Researcher: A tyrosine sits on a helix of our target, among several charged neighbours. The target is an Abi-like family protein from Francisella, possibly just one domain of it.

Target sequence: MKQINIQKFITAKRIAKYSSLESYKLNILESQKYYSSLSILEVSLRNAIDFYFTERYGESWTDLLDIFKYKEISKIEEAKNFLKLKQEECTKDKIVAELNFGFCTSLFSKTYEEQMRKNNLIKIFNNLPKNKQINRAYLSRKLNNIRNFRNRIFHYEKIINKPEYLNIENDINEILEFLDKEILGFSIGLNI

Starting minibinder, 64 residues: MAGLTPPEVLRAEDADPDFQLFRAFFLLYLAARARNPGGERSPEARYYNRLSKRYFERGKRRLR

The two are predicted to dock like this:
Amino acid sequence: MKQINIQKFITAKRIAKYSSLESYKLNILESQKYYSSLSILEVSLRNAIDFYFTERYGESWTDLLDIFKYKEISKIEEAKNFLKLKQEECTKDKIVAELNFGFCTSLFSKTYEEQMRKNNLIKIFNNLPKNKQINRAYLSRKLNNIRNFRNRIFHYEKIINKPEYLNIENDINEILEFLDKEILGFSIGLNI
Amino acid sequence: MAGLTPPEVLRAEDADPDFQLFRAFFLLYLAARARNPGGERSPEARYYNRLSKRYFERGKRRLR
Repeated sequence: MKQINIQKFITAKRIAKYSSLESYKLNILESQKYYSSLSILEVSLRNAIDFYFTERYGESWTDLLDIFKYKEISKIEEAKNFLKLKQEECTKDKIVAELNFGFCTSLFSKTYEEQMRKNNLIKIFNNLPKNKQINRAYLSRKLNNIRNFRNRIFHYEKIINKPEYLNIENDINEILEFLDKEILGFSIGLNI
Repeated sequence: MAGLTPPEVLRAEDADPDFQLFRAFFLLYLAARARNPGGERSPEARYYNRLSKRYFERGKRRLR
């Protein structure tokens, strides 16, 4: 009897990508499962990168143009302009807080090979396994897939029945564990 | 930890005419992106972004 007017809240085009309304509901439920772990991953990775770059380049690393490619500098300059428009100070901590997950994952591209060589990765990921070949390229592949997944979830797009996401939960948990021995347990605890 | 970038590095980049033009055209890009339909893909926004990138790359070549 209580029929929801689906067209008022969800476009027909978005529903048409699913085999049924039941399939659409399953996609929403599956997406909700990841909000906490993805949020923790994004904040933790950003803070770990900020700590590493602060050690390597100093507290003003967001002002150094010569260590970044245009794409990354553009995101830093956009963050600075946003703070300026809000009439907030452009402190490093405020700039870093405005950098999105895509900025963080882009730092693992081949362009940043020197900064992200294995002996430097331990400064970001304090629990890398000793017996496995975890390098920049491995992390780049995992983080890019997680970023695409995160973007689909946060834009309320389909994630179910996509082969690229079959192992996504394990991949998220693996990165969380690489960042810190205890962070996976904390993330699981928030999901109850 | 040190906490400060050396003043020489900051002053060199801030004073460089190419990096100043990079920042000027980047601000024009942001404005064009905000006011045009199509946003960052609008012809005006793309034009200013190309100029911004050109001066950024020119400044970096000089500092290598």

Modeller: That tyrosine is the target's Tyr70. The structures here are model-generated, and every effect on binding is predicted from them rather than measured.

Researcher: Suppose the binder carries L10Q. Is it predicted to bind more poorly?

Modeller: No, about as well as before. Leu10, in the binder's first helix, rests against the target's Asp63. Glutamine keeps that contact and adds a hydrogen bond to the aspartate, with no clear benefit. The starting design remains the running best.

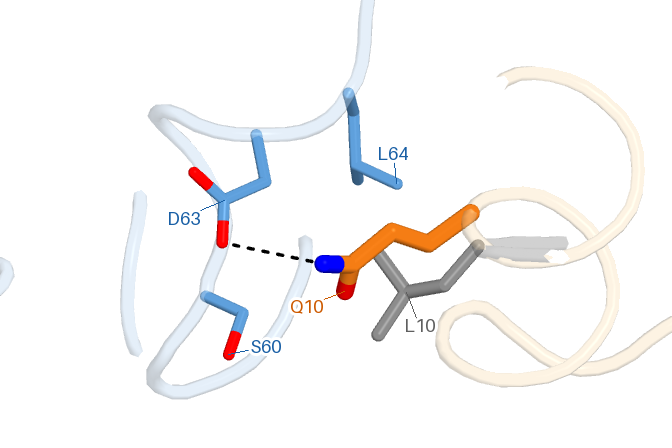
L10Q near the target's Ser60, Asp63 and Leu64, with the old side chain gray, the new one orange and target residues blue. The close-ups each come from a single predicted structure, whose polar contacts are dashed; the description keeps to bonds found in a majority of the models.

Researcher: Is R23Y worth synthesizing if I want tighter binding?

Modeller: No, it is predicted to bind far worse. Arg23, in the binder's second helix, forms a salt bridge with the target's Glu77. Tyrosine has no positive charge to offer that acid, which may matter, but the variant finds no reliable placement to inspect.

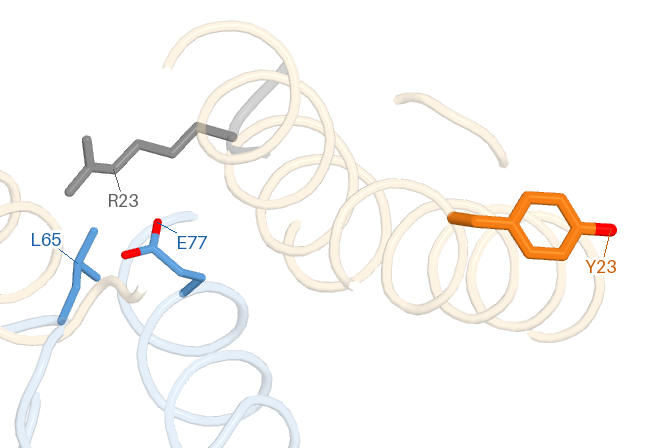
R23Y overlaid on the earlier pose, near the target's Leu65 and Glu77.

Researcher: How would you tag F22Y: better, worse or tie?

Modeller: Worse in the prediction, by a wide margin. The binder's Phe22, also in the second helix, lies against the target's Tyr70, Ile73 and Glu77. With tyrosine, the docking becomes uncertain. Perhaps the added hydroxyl lacks room or a hydrogen-bond partner there.

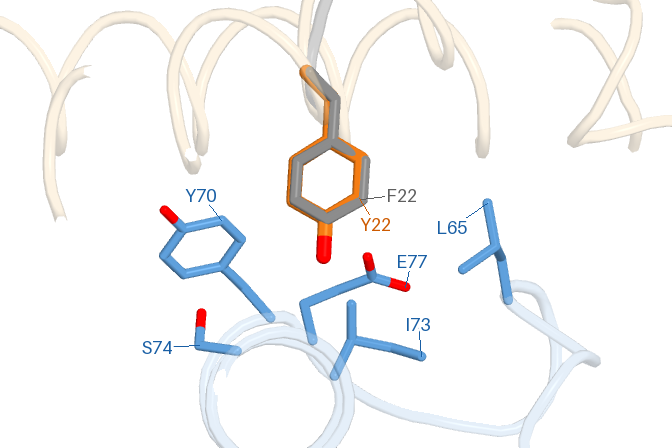
F22Y overlaid on the earlier pose, near the target's Tyr70, Ile73 and Glu77.

Researcher: After A2L, how well should it bind?

Modeller: The prediction is about as well as before. Position 2 is in the binder's opening loop, where neither alanine nor the larger leucine keeps steady contact with the target. Leucine is not carried forward.

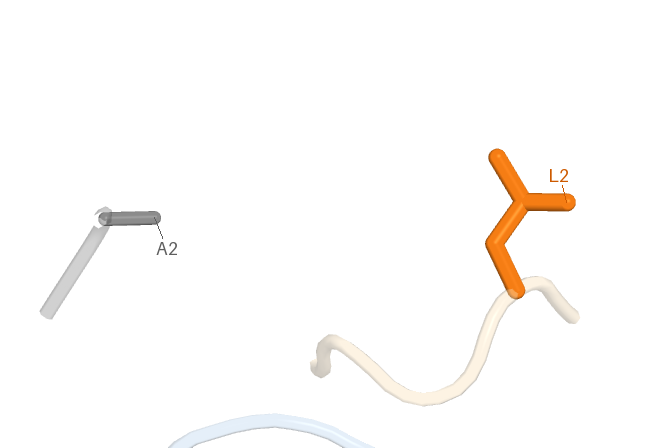
A2L with the old binder overlaid on the new pose and no target residue close enough to draw.

Researcher: Suppose the next step is F26S. Does that make a poorer binder?

Modeller: Yes, a poorer one is predicted. From the binder's second helix, Phe26 spreads over the target's Ser74, Glu77 and Glu78. Serine reaches only Glu77, and the binder's Lys60 also stops resting on the target's Asp66. The ring probably covers surface that a small side chain cannot.

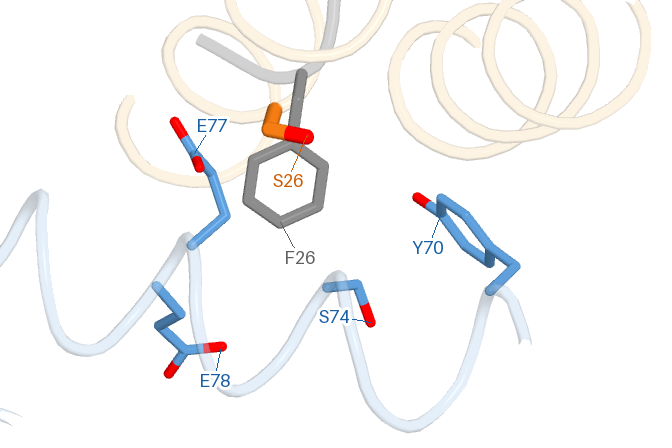
F26S near the target's Ser74, Glu77 and Glu78.

Researcher: Would R23V be worth making for tighter binding?

Modeller: No, computed binding is far worse. Valine is short and uncharged, so it cannot reproduce the salt bridge from the binder's Arg23 to the target's Glu77, and it suits a helix less well. As with tyrosine, no dependable arrangement emerges, so the cause stays open.

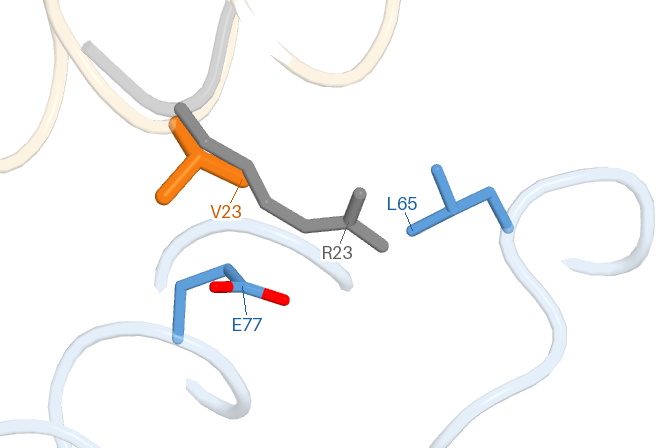
R23V overlaid on the earlier pose, near the target's Leu65 and Glu77.

Researcher: Better, worse or tie for F56V?

Modeller: Predicted far worse. Phe56, in the binder's third helix, nestles against the target's Lys69, Tyr70 and Ile73. The valine variant cannot be placed with confidence. I infer that this largely nonpolar patch needs more bulk than valine supplies.

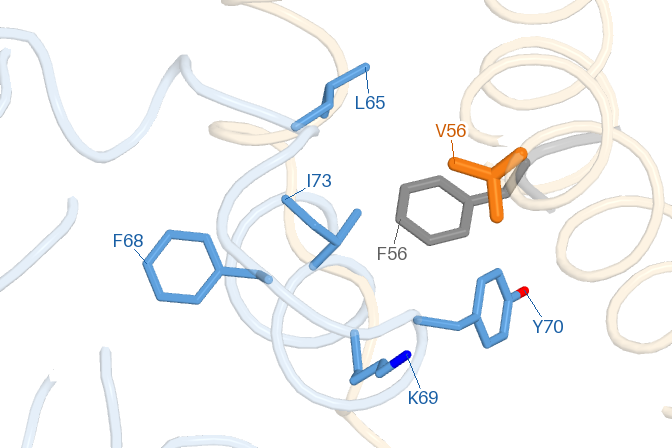
F56V overlaid on the earlier pose, near the target's Lys69, Tyr70 and Ile73.

Researcher: How well does it bind after E57Q?

Modeller: Much less well, according to the prediction. Glu57, in the binder's third helix, only grazes the target's Tyr70, yet swapping its acid for an amide leaves no trustworthy complex. The contacts don't explain this.

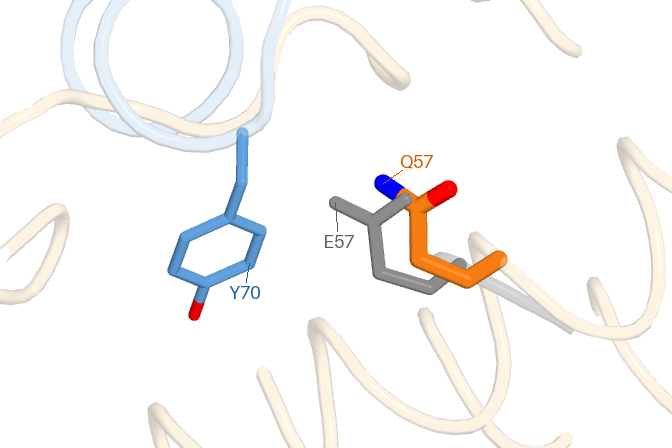
E57Q overlaid on the earlier pose, near the target's Tyr70.

Researcher: Suppose E13Q is present. Should I expect a poorer binder?

Modeller: No, expect a far better one. Glu13, in the binder's first helix, leans on the target's Leu65 and hydrogen-bonds to the backbone of Leu65 and Asp66. That puts its negative charge close to Asp66's own. Glutamine still leans on Leu65 and bonds to the backbone of Asp63 and Leu65. It probably helps by removing the repulsion while bringing an amide that can donate hydrogen bonds.

The binder's Arg23 loses its salt bridge to the target's Glu77 here, so that bridge alone may not explain the earlier results at position 23. The E13Q design becomes the running best.

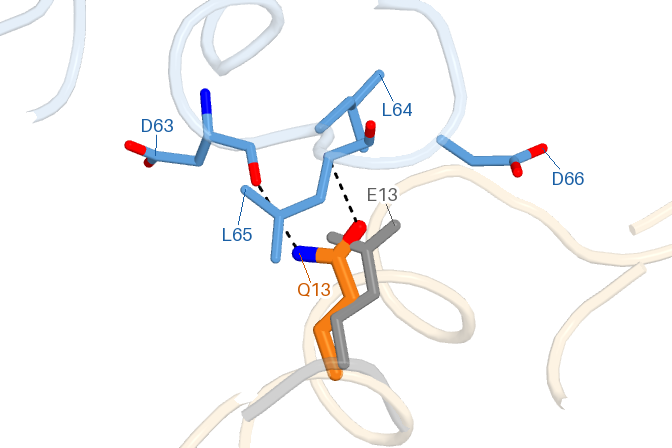
E13Q near the target's Asp63, Leu65 and Asp66.

Researcher: On that design, is K53Y worth synthesizing for tighter binding?

Modeller: Probably not; predicted binding looks unchanged. Lys53, in the binder's third helix, lies against the target's Tyr70, and tyrosine does likewise. An aromatic ring can apparently stand in for lysine's hydrocarbon stem, without needing the positive charge. Lysine stays.

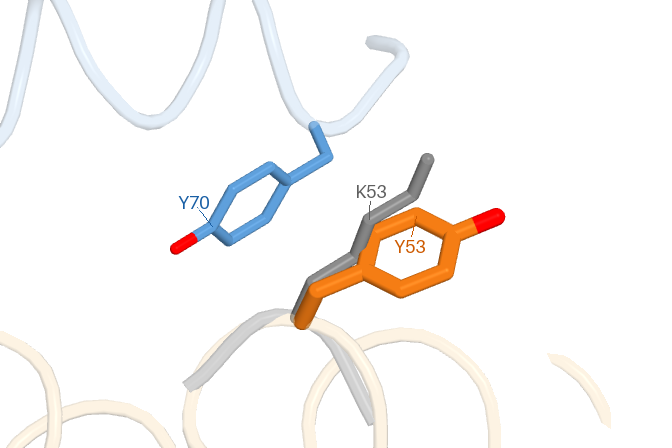
K53Y near the target's Tyr70.

Researcher: Which tag does L10Y get: better, worse or tie?

Modeller: Worse, as modelled. In the running best, the binder's Leu10 touches the target's Asp63 and Leu64, while tyrosine keeps only Asp63. Since glutamine was tolerated at an earlier step, the trouble is more likely the bulky, rigid ring than its polarity.

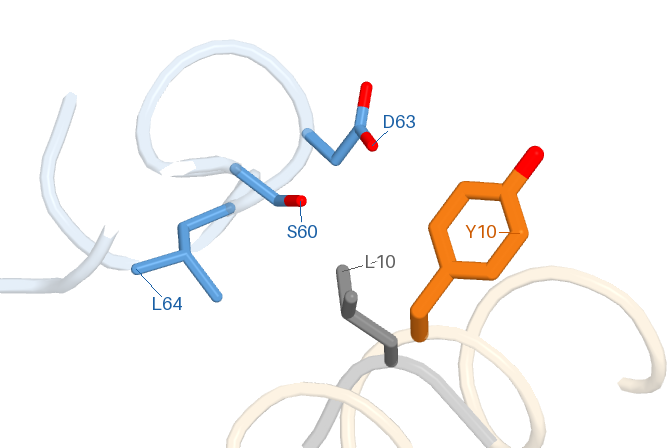
L10Y near the target's Ser60, Asp63 and Leu64.

Researcher: And after F26T, how well does it bind?

Modeller: Less well than the running best, by prediction. Like serine, threonine keeps the target's Glu77 but gives up Ser74 and Glu78. On the binder, Arg23 gains a contact with Glu77, while Asn49 no longer rests against the target's Tyr70. Again, a small side chain seems unable to replace the ring.

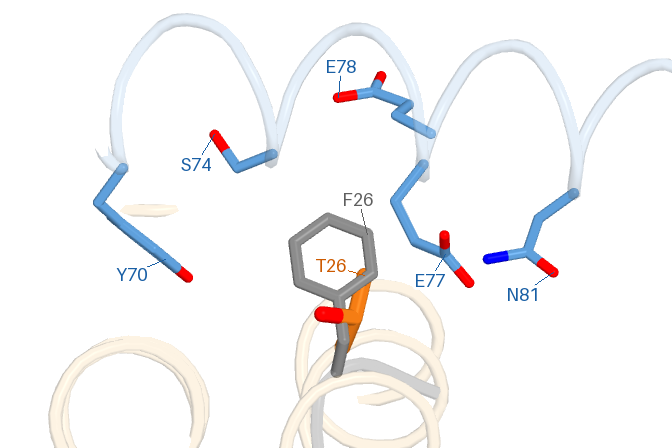
F26T near the target's Ser74, Glu77 and Glu78.

Researcher: Suppose we have K53A. Is that a poorer binder?

Modeller: Yes, predicted to be much poorer, with no convincing fit to the target. Alanine probably cannot reach far enough to cover the target's Tyr70, which both lysine and tyrosine touch from this position.

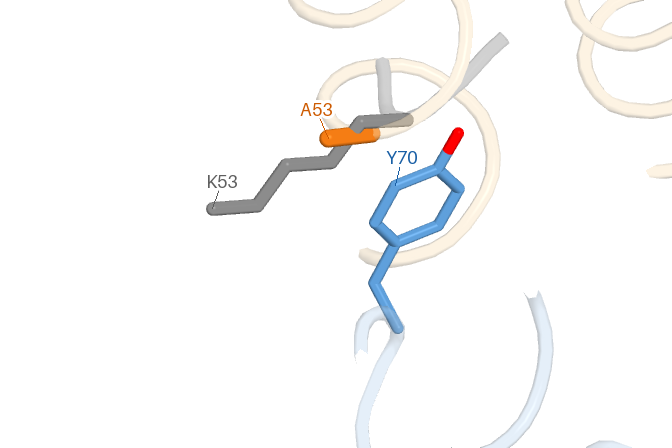
K53A near the target's Tyr70.

Researcher: Does K53E merit synthesis if tighter binding is the goal?

Modeller: No, it is expected to bind far worse, and its position on the target is unresolved. Glutamate is longer than alanine, but it brings a negative charge where lysine lay against the target's Tyr70. Together, these variants suggest that the binder's position 53 needs a sizeable side chain that is not acidic.

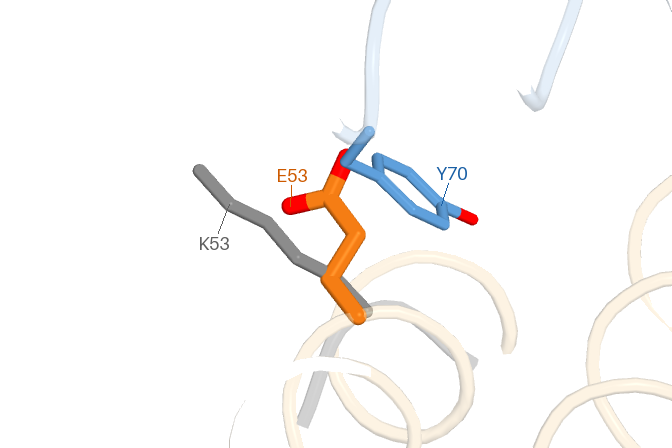
K53E overlaid on the earlier pose, near the target's Tyr70.

Researcher: Would you tag F19V better, worse or tie?

Modeller: Better, as predicted binding goes. Phe19, in the binder's second helix, sits against the target's Leu65, and valine keeps that nonpolar contact. The compact side chain may fit beside leucine more comfortably, though the unchanged partner doesn't establish why. This change joins E13Q in the running best.

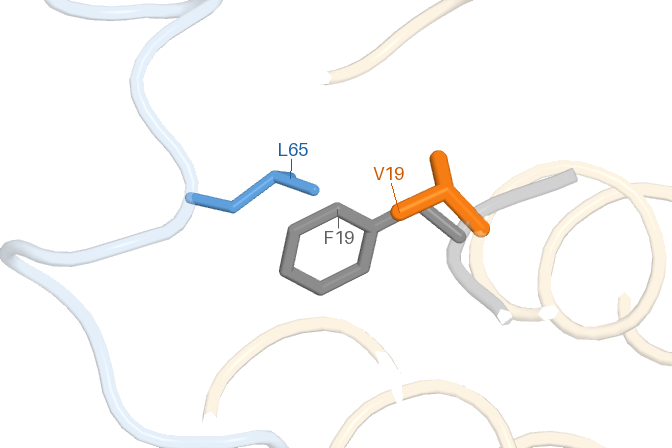
F19V near the target's Leu65.

Researcher: After F26K, how well should that design bind?

Modeller: Far less well in the prediction. Like phenylalanine, lysine lies along the target's Ser74, Glu77 and Glu78, and it adds a hydrogen bond to Ser74 and a salt bridge with Glu78. The binder's Arg23 regains its bridge to Glu77, and its Thr5 picks up the target's Leu64 and the backbone of Tyr57. The binder's Leu27, however, loses the target's Asn81.

Those contacts don't account for so large a drop. Taken with serine and threonine, the result suggests that a broad nonpolar ring matters more here than added polar bonds.

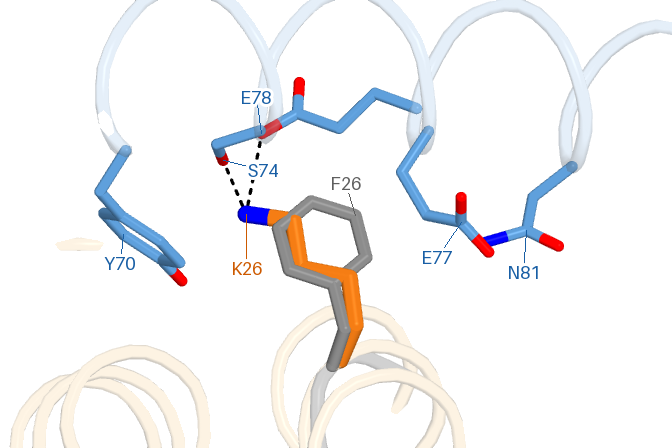
F26K near the target's Ser74, Glu77, Glu78 and Asn81.

Researcher: Which design comes out best overall?

Modeller: E13Q+F19V, which has a confidently modelled interface and is predicted to bind far better than the start.

Final sequence: MAGLTPPEVLRAQDADPDVQLFRAFFLLYLAARARNPGGERSPEARYYNRLSKRYFERGKRRLR

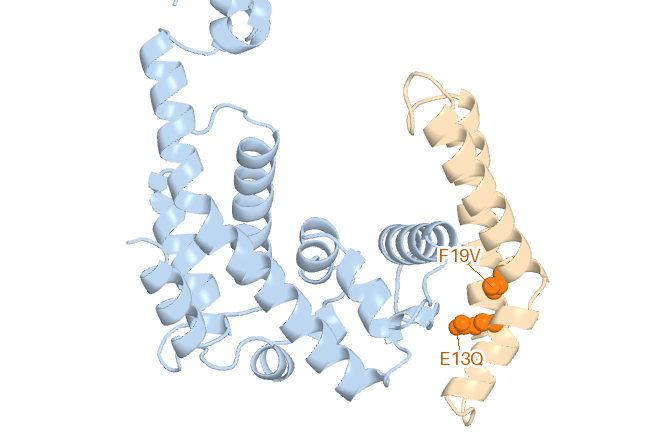
The whole final complex, with the target pale blue, the binder pale orange and the changed side chains, Gln13 and Val19, as orange spheres.

Researcher: So what does this target want from a binder?

Modeller: The predictions favor surrounding the target's Tyr70 with the binder's Phe22, Phe56 and a sizeable residue at 53, either lysine or tyrosine. The binder's Asn49 and Ser52 hydrogen-bond to that tyrosine, though neither is varied here.

Along the target's Ser74, Glu77 and Glu78, they favor the binder's Phe26. Nearby, its Leu27 and Leu30 meet the target's Asn81 and its Arg33 pairs with Glu78, contacts that no step tests directly. At the target's loop from Asp63 to Asp66, the binder does best with neutral Gln13, compact Val19 and leucine or glutamine at 10.

On the binder, the predictions argue against an acid at 13 or 53, tyrosine at 10 or 22, a small residue at 26, 53 or 56, and lysine at 26. They also favor keeping Arg23 and Glu57, for reasons the contacts leave unclear.